# Side-chain replacements in a minibinder against SpoVG

The target was the putative septation protein SpoVG from Onion yellows phytoplasma.

Target sequence: MKVTDVKIRKINGESRLRGVSSITFENQFVVNDIRIIEGERGIFIAMPSRKTSKGNFRDIAHPINSETRQLIENCIKTKYQDLLDNPPQEEDFSQNSEN

Starting binder: GVDEIDIVVAGVLVFFVLLDPNEPDAWAAVAYPAPGYGIDPNRYYTAEHFVDLKKDTITATVYDENDNIVAIITVNLDDPNDYTATEYDAYGNQ

Modelled complex:
Amino acid sequence: MKVTDVKIRKINGESRLRGVSSITFENQFVVNDIRIIEGERGIFIAMPSRKTSKGNFRDIAHPINSETRQLIENCIKTKYQDLLDNPPQEEDFSQNSEN
Amino acid sequence: GVDEIDIVVAGVLVFFVLLDPNEPDAWAAVAYPAPGYGIDPNRYYTAEHFVDLKKDTITATVYDENDNIVAIITVNLDDPNDYTATEYDAYGNQ
Repeated sequence: MKVTDVKIRKINGESRLRGVSSITFENQFVVNDIRIIEGERGIFIAMPSRKTSKGNFRDIAHPINSETRQLIENCIKTKYQDLLDNPPQEEDFSQNSEN
Repeated sequence: GVDEIDIVVAGVLVFFVLLDPNEPDAWAAVAYPAPGYGIDPNRYYTAEHFVDLKKDTITATVYDENDNIVAIITVNLDDPNDYTATEYDAYGNQ
């Protein structure tokens, strides 16, 4: 199973939530609302969850083996690090044009 | 206040984090293999969690890749050293 797209919306603020991601498999299936969380030991990836009628939070989409978990985490962490290293400056140039 | 709690039980790192400091019930719980707190690519865990604001606790039920419960952890959100954990082996023993 191949990851064919990763999109990240970065979140700036005081919280440990650093972004919300979507990941597309095989150009056919997307999982939204994957959370990128900053911990003291680095970035953690949390699958989308929903509060049940009993008040528990349960993942609504998740890997079922370690290989798939690593694929998802590595793809998102790589994209997130790339966004940190290469901020999207095209919008800034379009807006200001002073160079 | 406390905004991150890491607990290692039954070979699992359970990471509890407050996502929004303005929303006291906005916690996430994530479970990872714990060999040196690194990720072990040979294991996968999930965590179901429940925040009890009346008791000021969070409880995580941790499942392995076969949906077996490997741990149940309840943490006092005022004092993360005040927690309980029940561990289960492959036969369901505590």

The structures and binding effects described here, however plausible, were computed rather than measured.

## Lysine for Pro41

The first design had lysine in place of Pro41, a binder loop residue whose backbone hydrogen-bonded to target Ser66. Predicted binding was weaker than for the parent, the best design so far. Lys41 found no steady partner, suggesting that the rigid proline had helped position the loop.

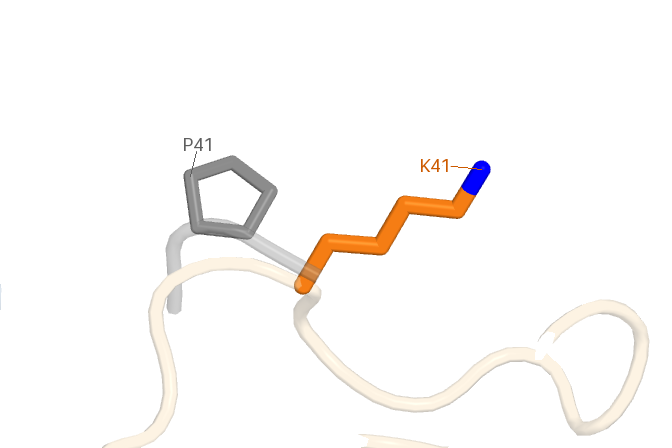
Lysine (orange) in place of Pro41 (gray), with the old binder overlaid on the new pose and no target residue (blue elsewhere) near enough to draw. In every panel, a dashed line is a polar contact in that particular model; a bond that most other predictions lack is treated as absent in the text.

## Arginine for Tyr32, glutamate for Phe50

Arginine went in place of Tyr32, which lay against target Phe44, Arg69 and Glu73, and glutamate in place of Phe50, which touched target Gly55 and Asn56. The modelled complex was far less favorable than the parent's. Arg32 formed a salt bridge with target Glu73 but left Phe44 and approached positive Arg69 and Lys77. Glu50 touched only target Asn56. Repulsion and lost aromatic packing may both have contributed.

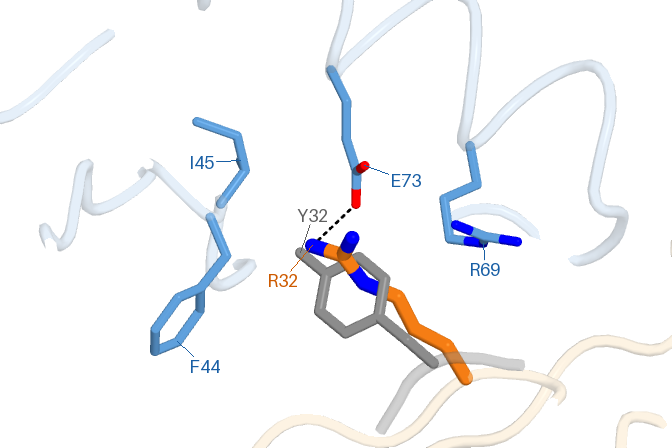
Arginine in place of Tyr32, with target Phe44, Ile45, Arg69 and Glu73.

## Glycine for Ala47

Ala47, in binder strand 4, only grazed target Phe57. With glycine in its place, the binder was predicted to hold less firmly. Contacts with target His62, Asn65 and Ser66 were lost elsewhere, perhaps because glycine loosened the strand.

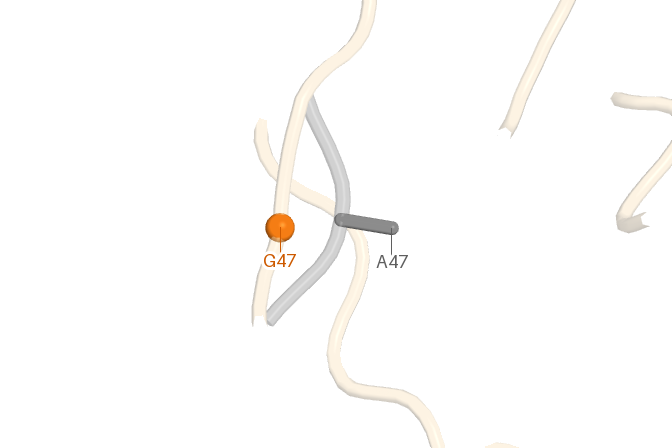
Glycine in place of Ala47, with no target residue near enough to draw.

## Tryptophan for Asp3, phenylalanine for Tyr44

This design put tryptophan in place of Asp3, a salt-bridge partner of target Arg16, and phenylalanine in place of Tyr44, which hydrogen-bonded to the backbone of target Pro63. The pair was expected to weaken binding greatly. No reliable pose emerged, leaving the loss of those polar interactions as only a possible explanation.

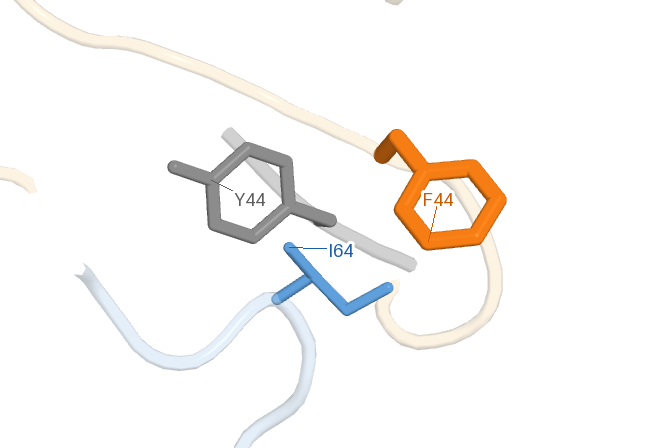
Phenylalanine in place of Tyr44 near target Ile64, with the old binder overlaid on the new pose.

## Methionine for Tyr44, leucine for Glu48

Methionine in place of Tyr44, beside target Pro63, accompanied leucine in place of Glu48, which bonded to target Asn56 and Arg58. Introducing them brought a decline in predicted binding. Both new side chains still lay against the target, but two hydrogen bonds and the salt bridge to Arg58 disappeared. Nonpolar contact apparently could not compensate.

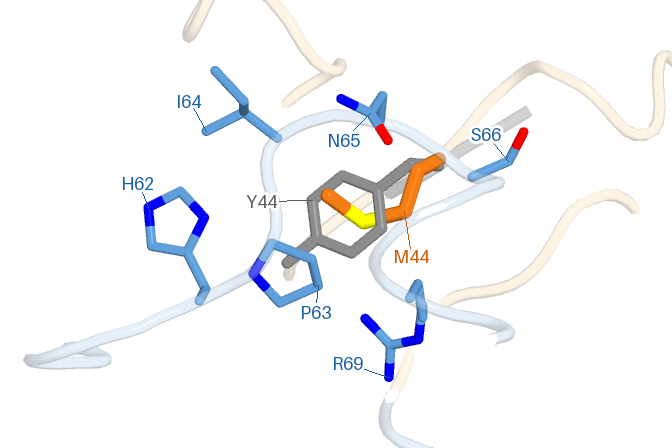
Methionine in place of Tyr44, with target His62 through Ser66 and Arg69.

## Serine for Phe15, lysine for His49

Serine went in place of Phe15, which touched target Phe44 from strand 2, and lysine in place of His49, which paired backbones with target Phe57. Computed binding strength was higher than for the parent. Binder Ser15 kept its packing and hydrogen-bonded to target Arg41, Lys49 preserved the pairing, and Pro41 paired with the backbone of target Ser66 and Glu67. The added bonds may have helped, though neither replacement was tested alone. This design became the parent.

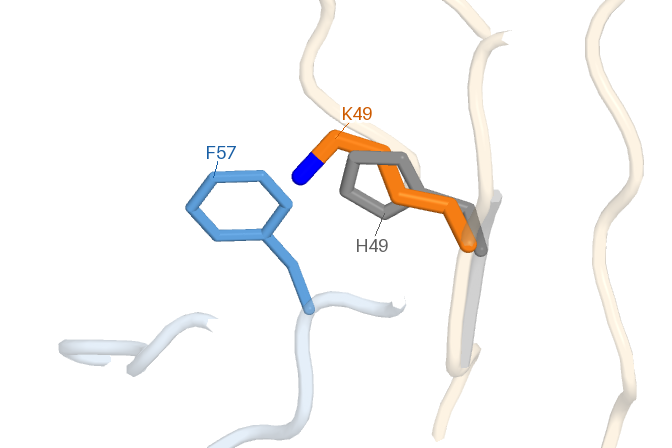
Lysine in place of His49, with target Phe57.

## Aspartate for Leu13, leucine for Arg43

Next came aspartate in place of Leu13, which rested on target Arg41, and leucine in place of Arg43, whose backbone bonded to target Ser66. This design was predicted to bind less favorably than the parent. Asp13 gained a salt bridge to target Arg41, but Leu43 and Pro41 lost their backbone bonds. Disturbing the binder loop possibly outweighed the new charge pair.

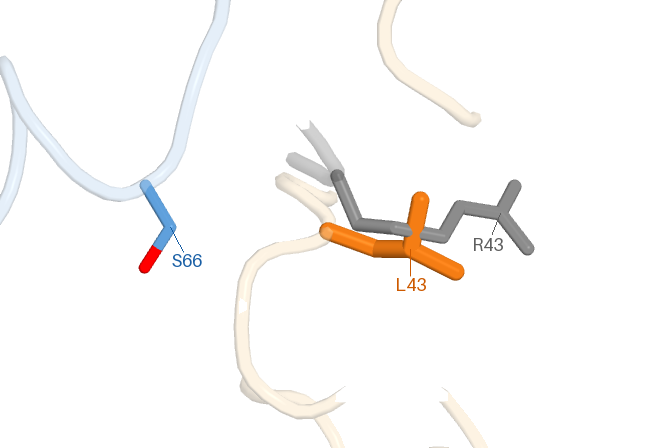
Leucine in place of Arg43, with target Ser66.

## Alanine for Arg43, lysine for Phe50

Alanine stood in place of Arg43, beside target Ser66, and lysine in place of Phe50, beside target Gly55 and Asn56. With these, the modelled binder held less firmly. Lys50 kept the packing and bonded to the backbone of target Lys54. Ala43 retained one bond to target Ser66, but backbone pairing at binder positions 41 and 43 was lost, a possible cause of the decline.

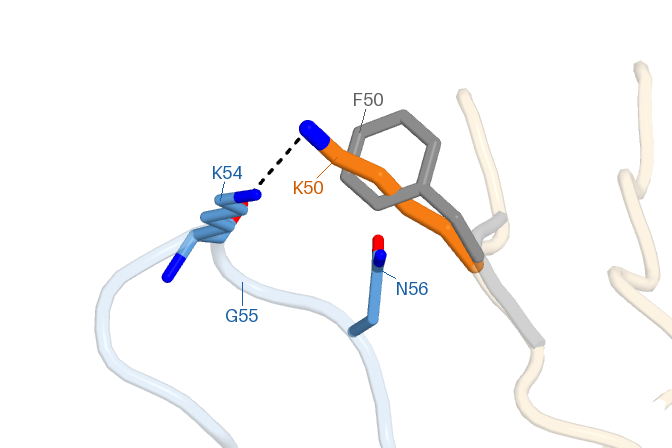
Lysine in place of Phe50, with target Lys54, Gly55 and Asn56.

## Glutamate for Arg43, lysine for Phe50

At the same two contact sites, glutamate in place of Arg43 joined lysine in place of Phe50. Binding was expected to stay about unchanged, and the parent was retained. Glu43 preserved both backbone bonds to target Ser66. Since only position 43 differed from the preceding design, glutamate apparently supported the loop better than alanine, and a positive charge there seemed unnecessary.

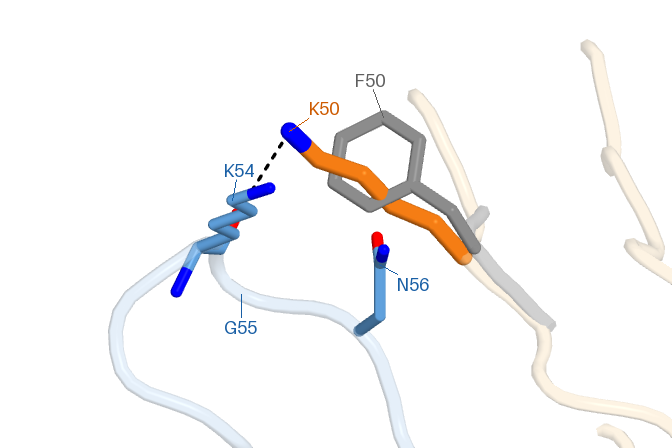
Lysine in place of Phe50, beside target Lys54, Gly55 and Asn56.

## Glutamine for Ile39 and Pro41

Glutamine went in place of both Ile39, which brushed target Ser66, and Pro41, which paired with the backbone of target Ser66 and Glu67. The result was a steep decline in predicted binding. The binder could not be placed with confidence, so contacts offered no explanation, although losing proline may again have loosened the loop.

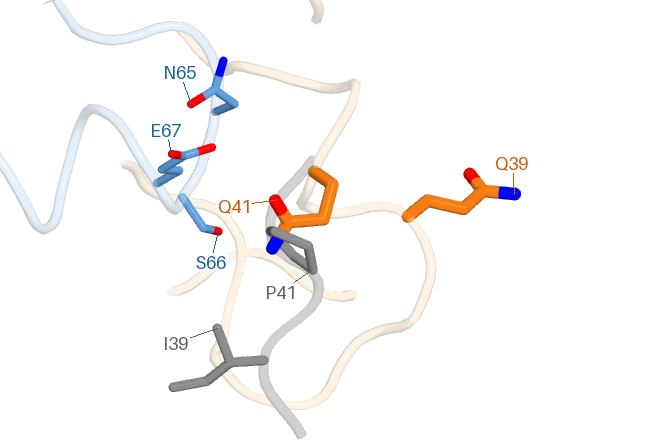
Glutamines in place of Ile39 and Pro41, with target Asn65, Ser66 and Glu67.

## Arginine for Tyr63

This design had arginine in place of Tyr63, a strand 5 residue without lasting target contact. Predicted binding strength exceeded the parent's. Arg63 lay against target Arg58 despite their like charges, while binder Glu48 lost its salt bridge there. Binder Glu65 reached target Ile64, and binder Leu19 paired backbones with target Arg16. The added contacts presumably outweighed the electrostatic cost, and Arg63 was carried forward.

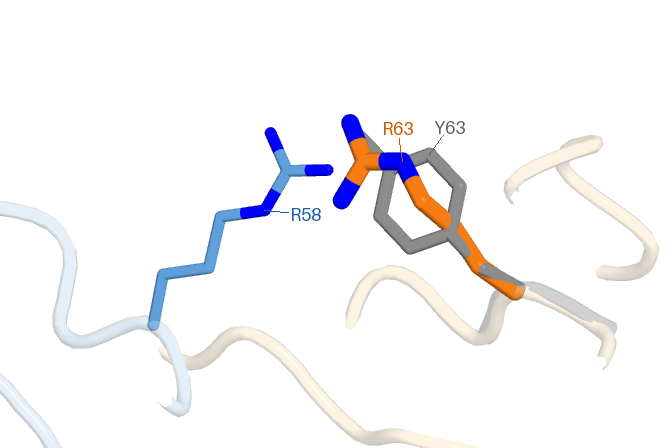
Arginine in place of Tyr63, with target Arg58.

## Lysine for Asn22, glutamine for Arg63

Lysine went in place of Asn22, a loop residue with no steady partner, and glutamine in place of Arg63, the neighbor of target Arg58. Modelled binding was slightly less favorable than for the parent. Lys22 stayed unengaged and Gln63 scarcely reached target Arg58, consistent with a modest benefit from arginine's length.

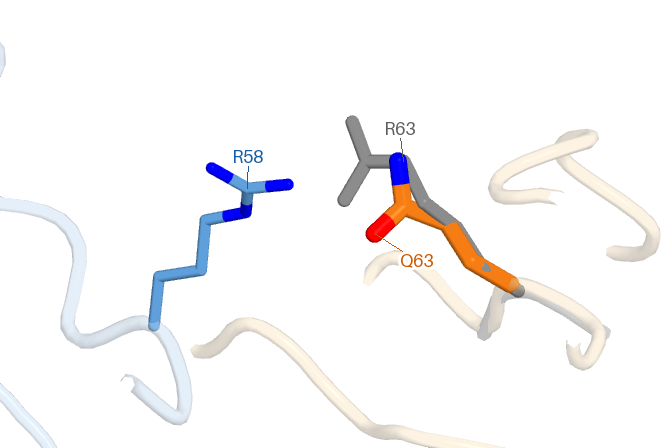
Glutamine in place of Arg63, with target Arg58.

## Glutamate for Asp6, histidine for Lys49

Glutamate in place of Asp6, which sat near negative target Glu40, accompanied histidine in place of Lys49, the backbone partner of target Phe57. With both, the binder was predicted to hold slightly more firmly. Glu6 formed a salt bridge with target Arg41, and His49 kept the pairing while adding packing against target Phe57. Either could have supplied the gain, and both entered the parent.

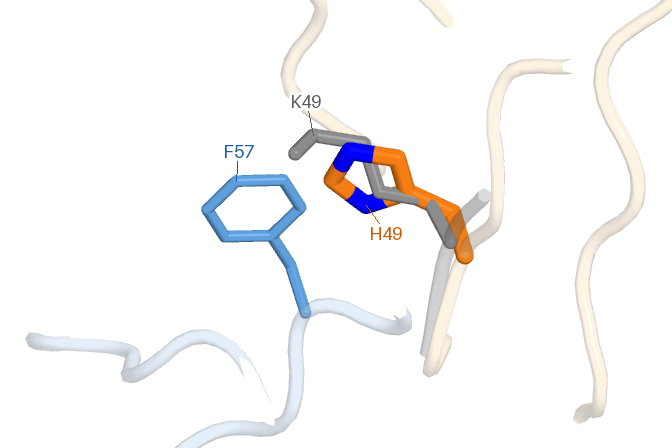
Histidine in place of Lys49, with target Phe57.

## Isoleucine for Tyr44, alanine for Glu48

Isoleucine stood in place of Tyr44, which covered target His62 through Asn65 and Arg69, and alanine in place of Glu48, which touched target Asn56 and Arg58. The pair was expected to weaken binding. Ile44 no longer packed against target His62 or Pro63, and Ala48 lost the hydrogen bond to target Asn56. The smaller side chains probably lacked the necessary reach.

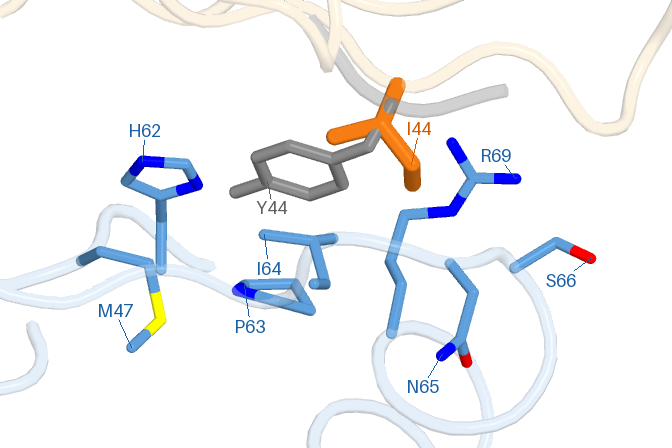
Isoleucine in place of Tyr44, with target Met47, His62 through Ser66 and Arg69.

## Tyrosine for Glu4, alanine for Glu65

Tyrosine went in place of Glu4, which formed a salt bridge with target Arg16, and alanine in place of Glu65, which touched target Ile64. Together they produced a slight decline in computed binding. Tyr4 lay across target Arg16, Gly39, Glu40 and Phe44, but the salt bridges from binder positions 4 and 6 vanished, and Ala65 made little contact. The aromatic packing may have partly offset these losses.

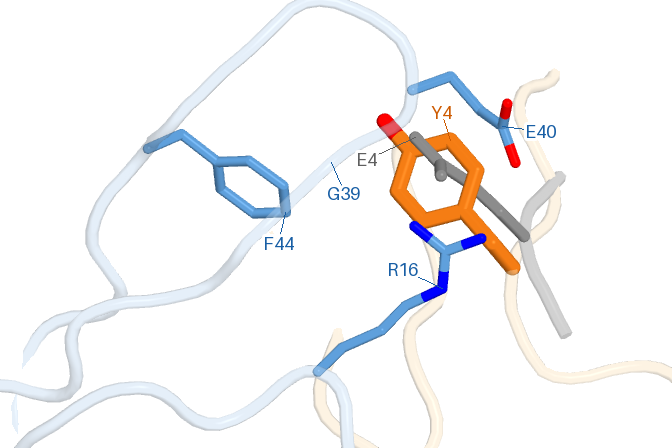
Tyrosine in place of Glu4, with target Arg16, Gly39, Glu40 and Phe44.

## Aspartate for Gly38 and Asn42

Aspartate went in place of both Gly38, which had no stable target contact, and Asn42, which skimmed target Asn65 and Ser66. Predicted binding was about level with that of the parent, which was kept. Asp38 remained unengaged. Asp42 gained a backbone bond to target Ser66 as binder Arg43 lost one, apparently an even exchange.

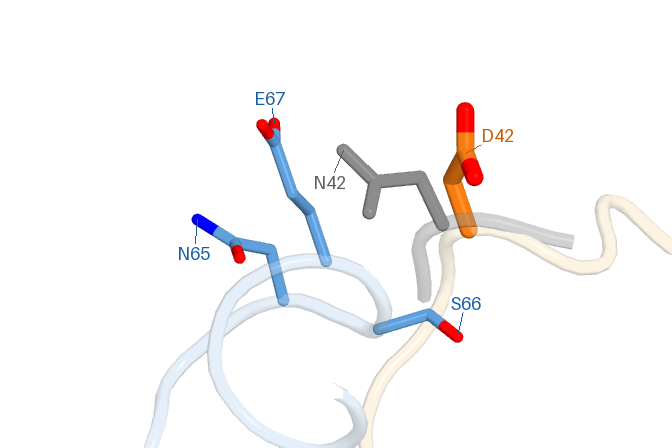
Aspartate in place of Asn42, with target Asn65, Ser66 and Glu67.

## What the predictions favored

The best design had glutamate in place of Asp6, serine in place of Phe15 and arginine in place of Tyr63. Its interface was modelled with confidence, and its predicted binding was far better than the starting binder's.

Final binder: GVDEIEIVVAGVLVSFVLLDPNEPDAWAAVAYPAPGYGIDPNRYYTAEHFVDLKKDTITATVRDENDNIVAIITVNLDDPNDYTATEYDAYGNQ

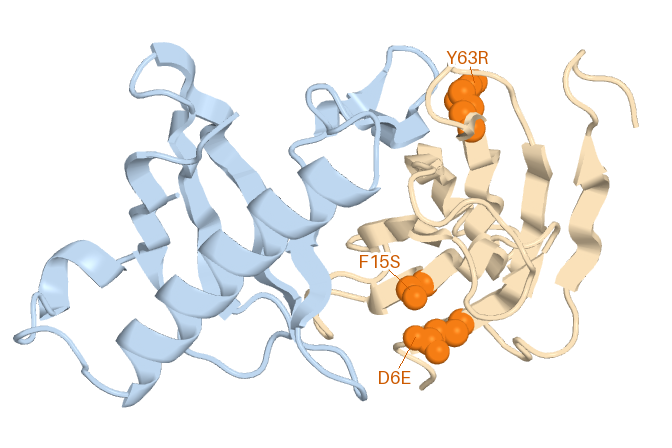
The final complex, with the target pale blue, the binder pale orange and side chains that differ from the start as orange spheres.

The predictions favored acidic residues at binder positions 3, 4 and 6, facing target Arg16 and Arg41, with a small polar serine accepted at 15. Nonpolar Val17 and Leu19 covered target Ile37, though neither was varied. The best design kept tyrosines at 32 and 44 for broad packing around target Arg69.

Along binder strand 4, the preferred set was alanine at 47, a hydrogen-bonding glutamate at 48, histidine at 49 paired with target Phe57, and phenylalanine at 50, where lysine also seemed tolerable. A long arginine at 63 suited target Arg58 despite its charge. The binder loop facing target Ser66 fared best with proline at 41 and arginine or glutamate at 43.

The predictions argued against glycine at 47 or removing Pro41. They also disfavored designs that gave up either tyrosine or traded polar bonds for nonpolar contact, although that evidence came from paired replacements.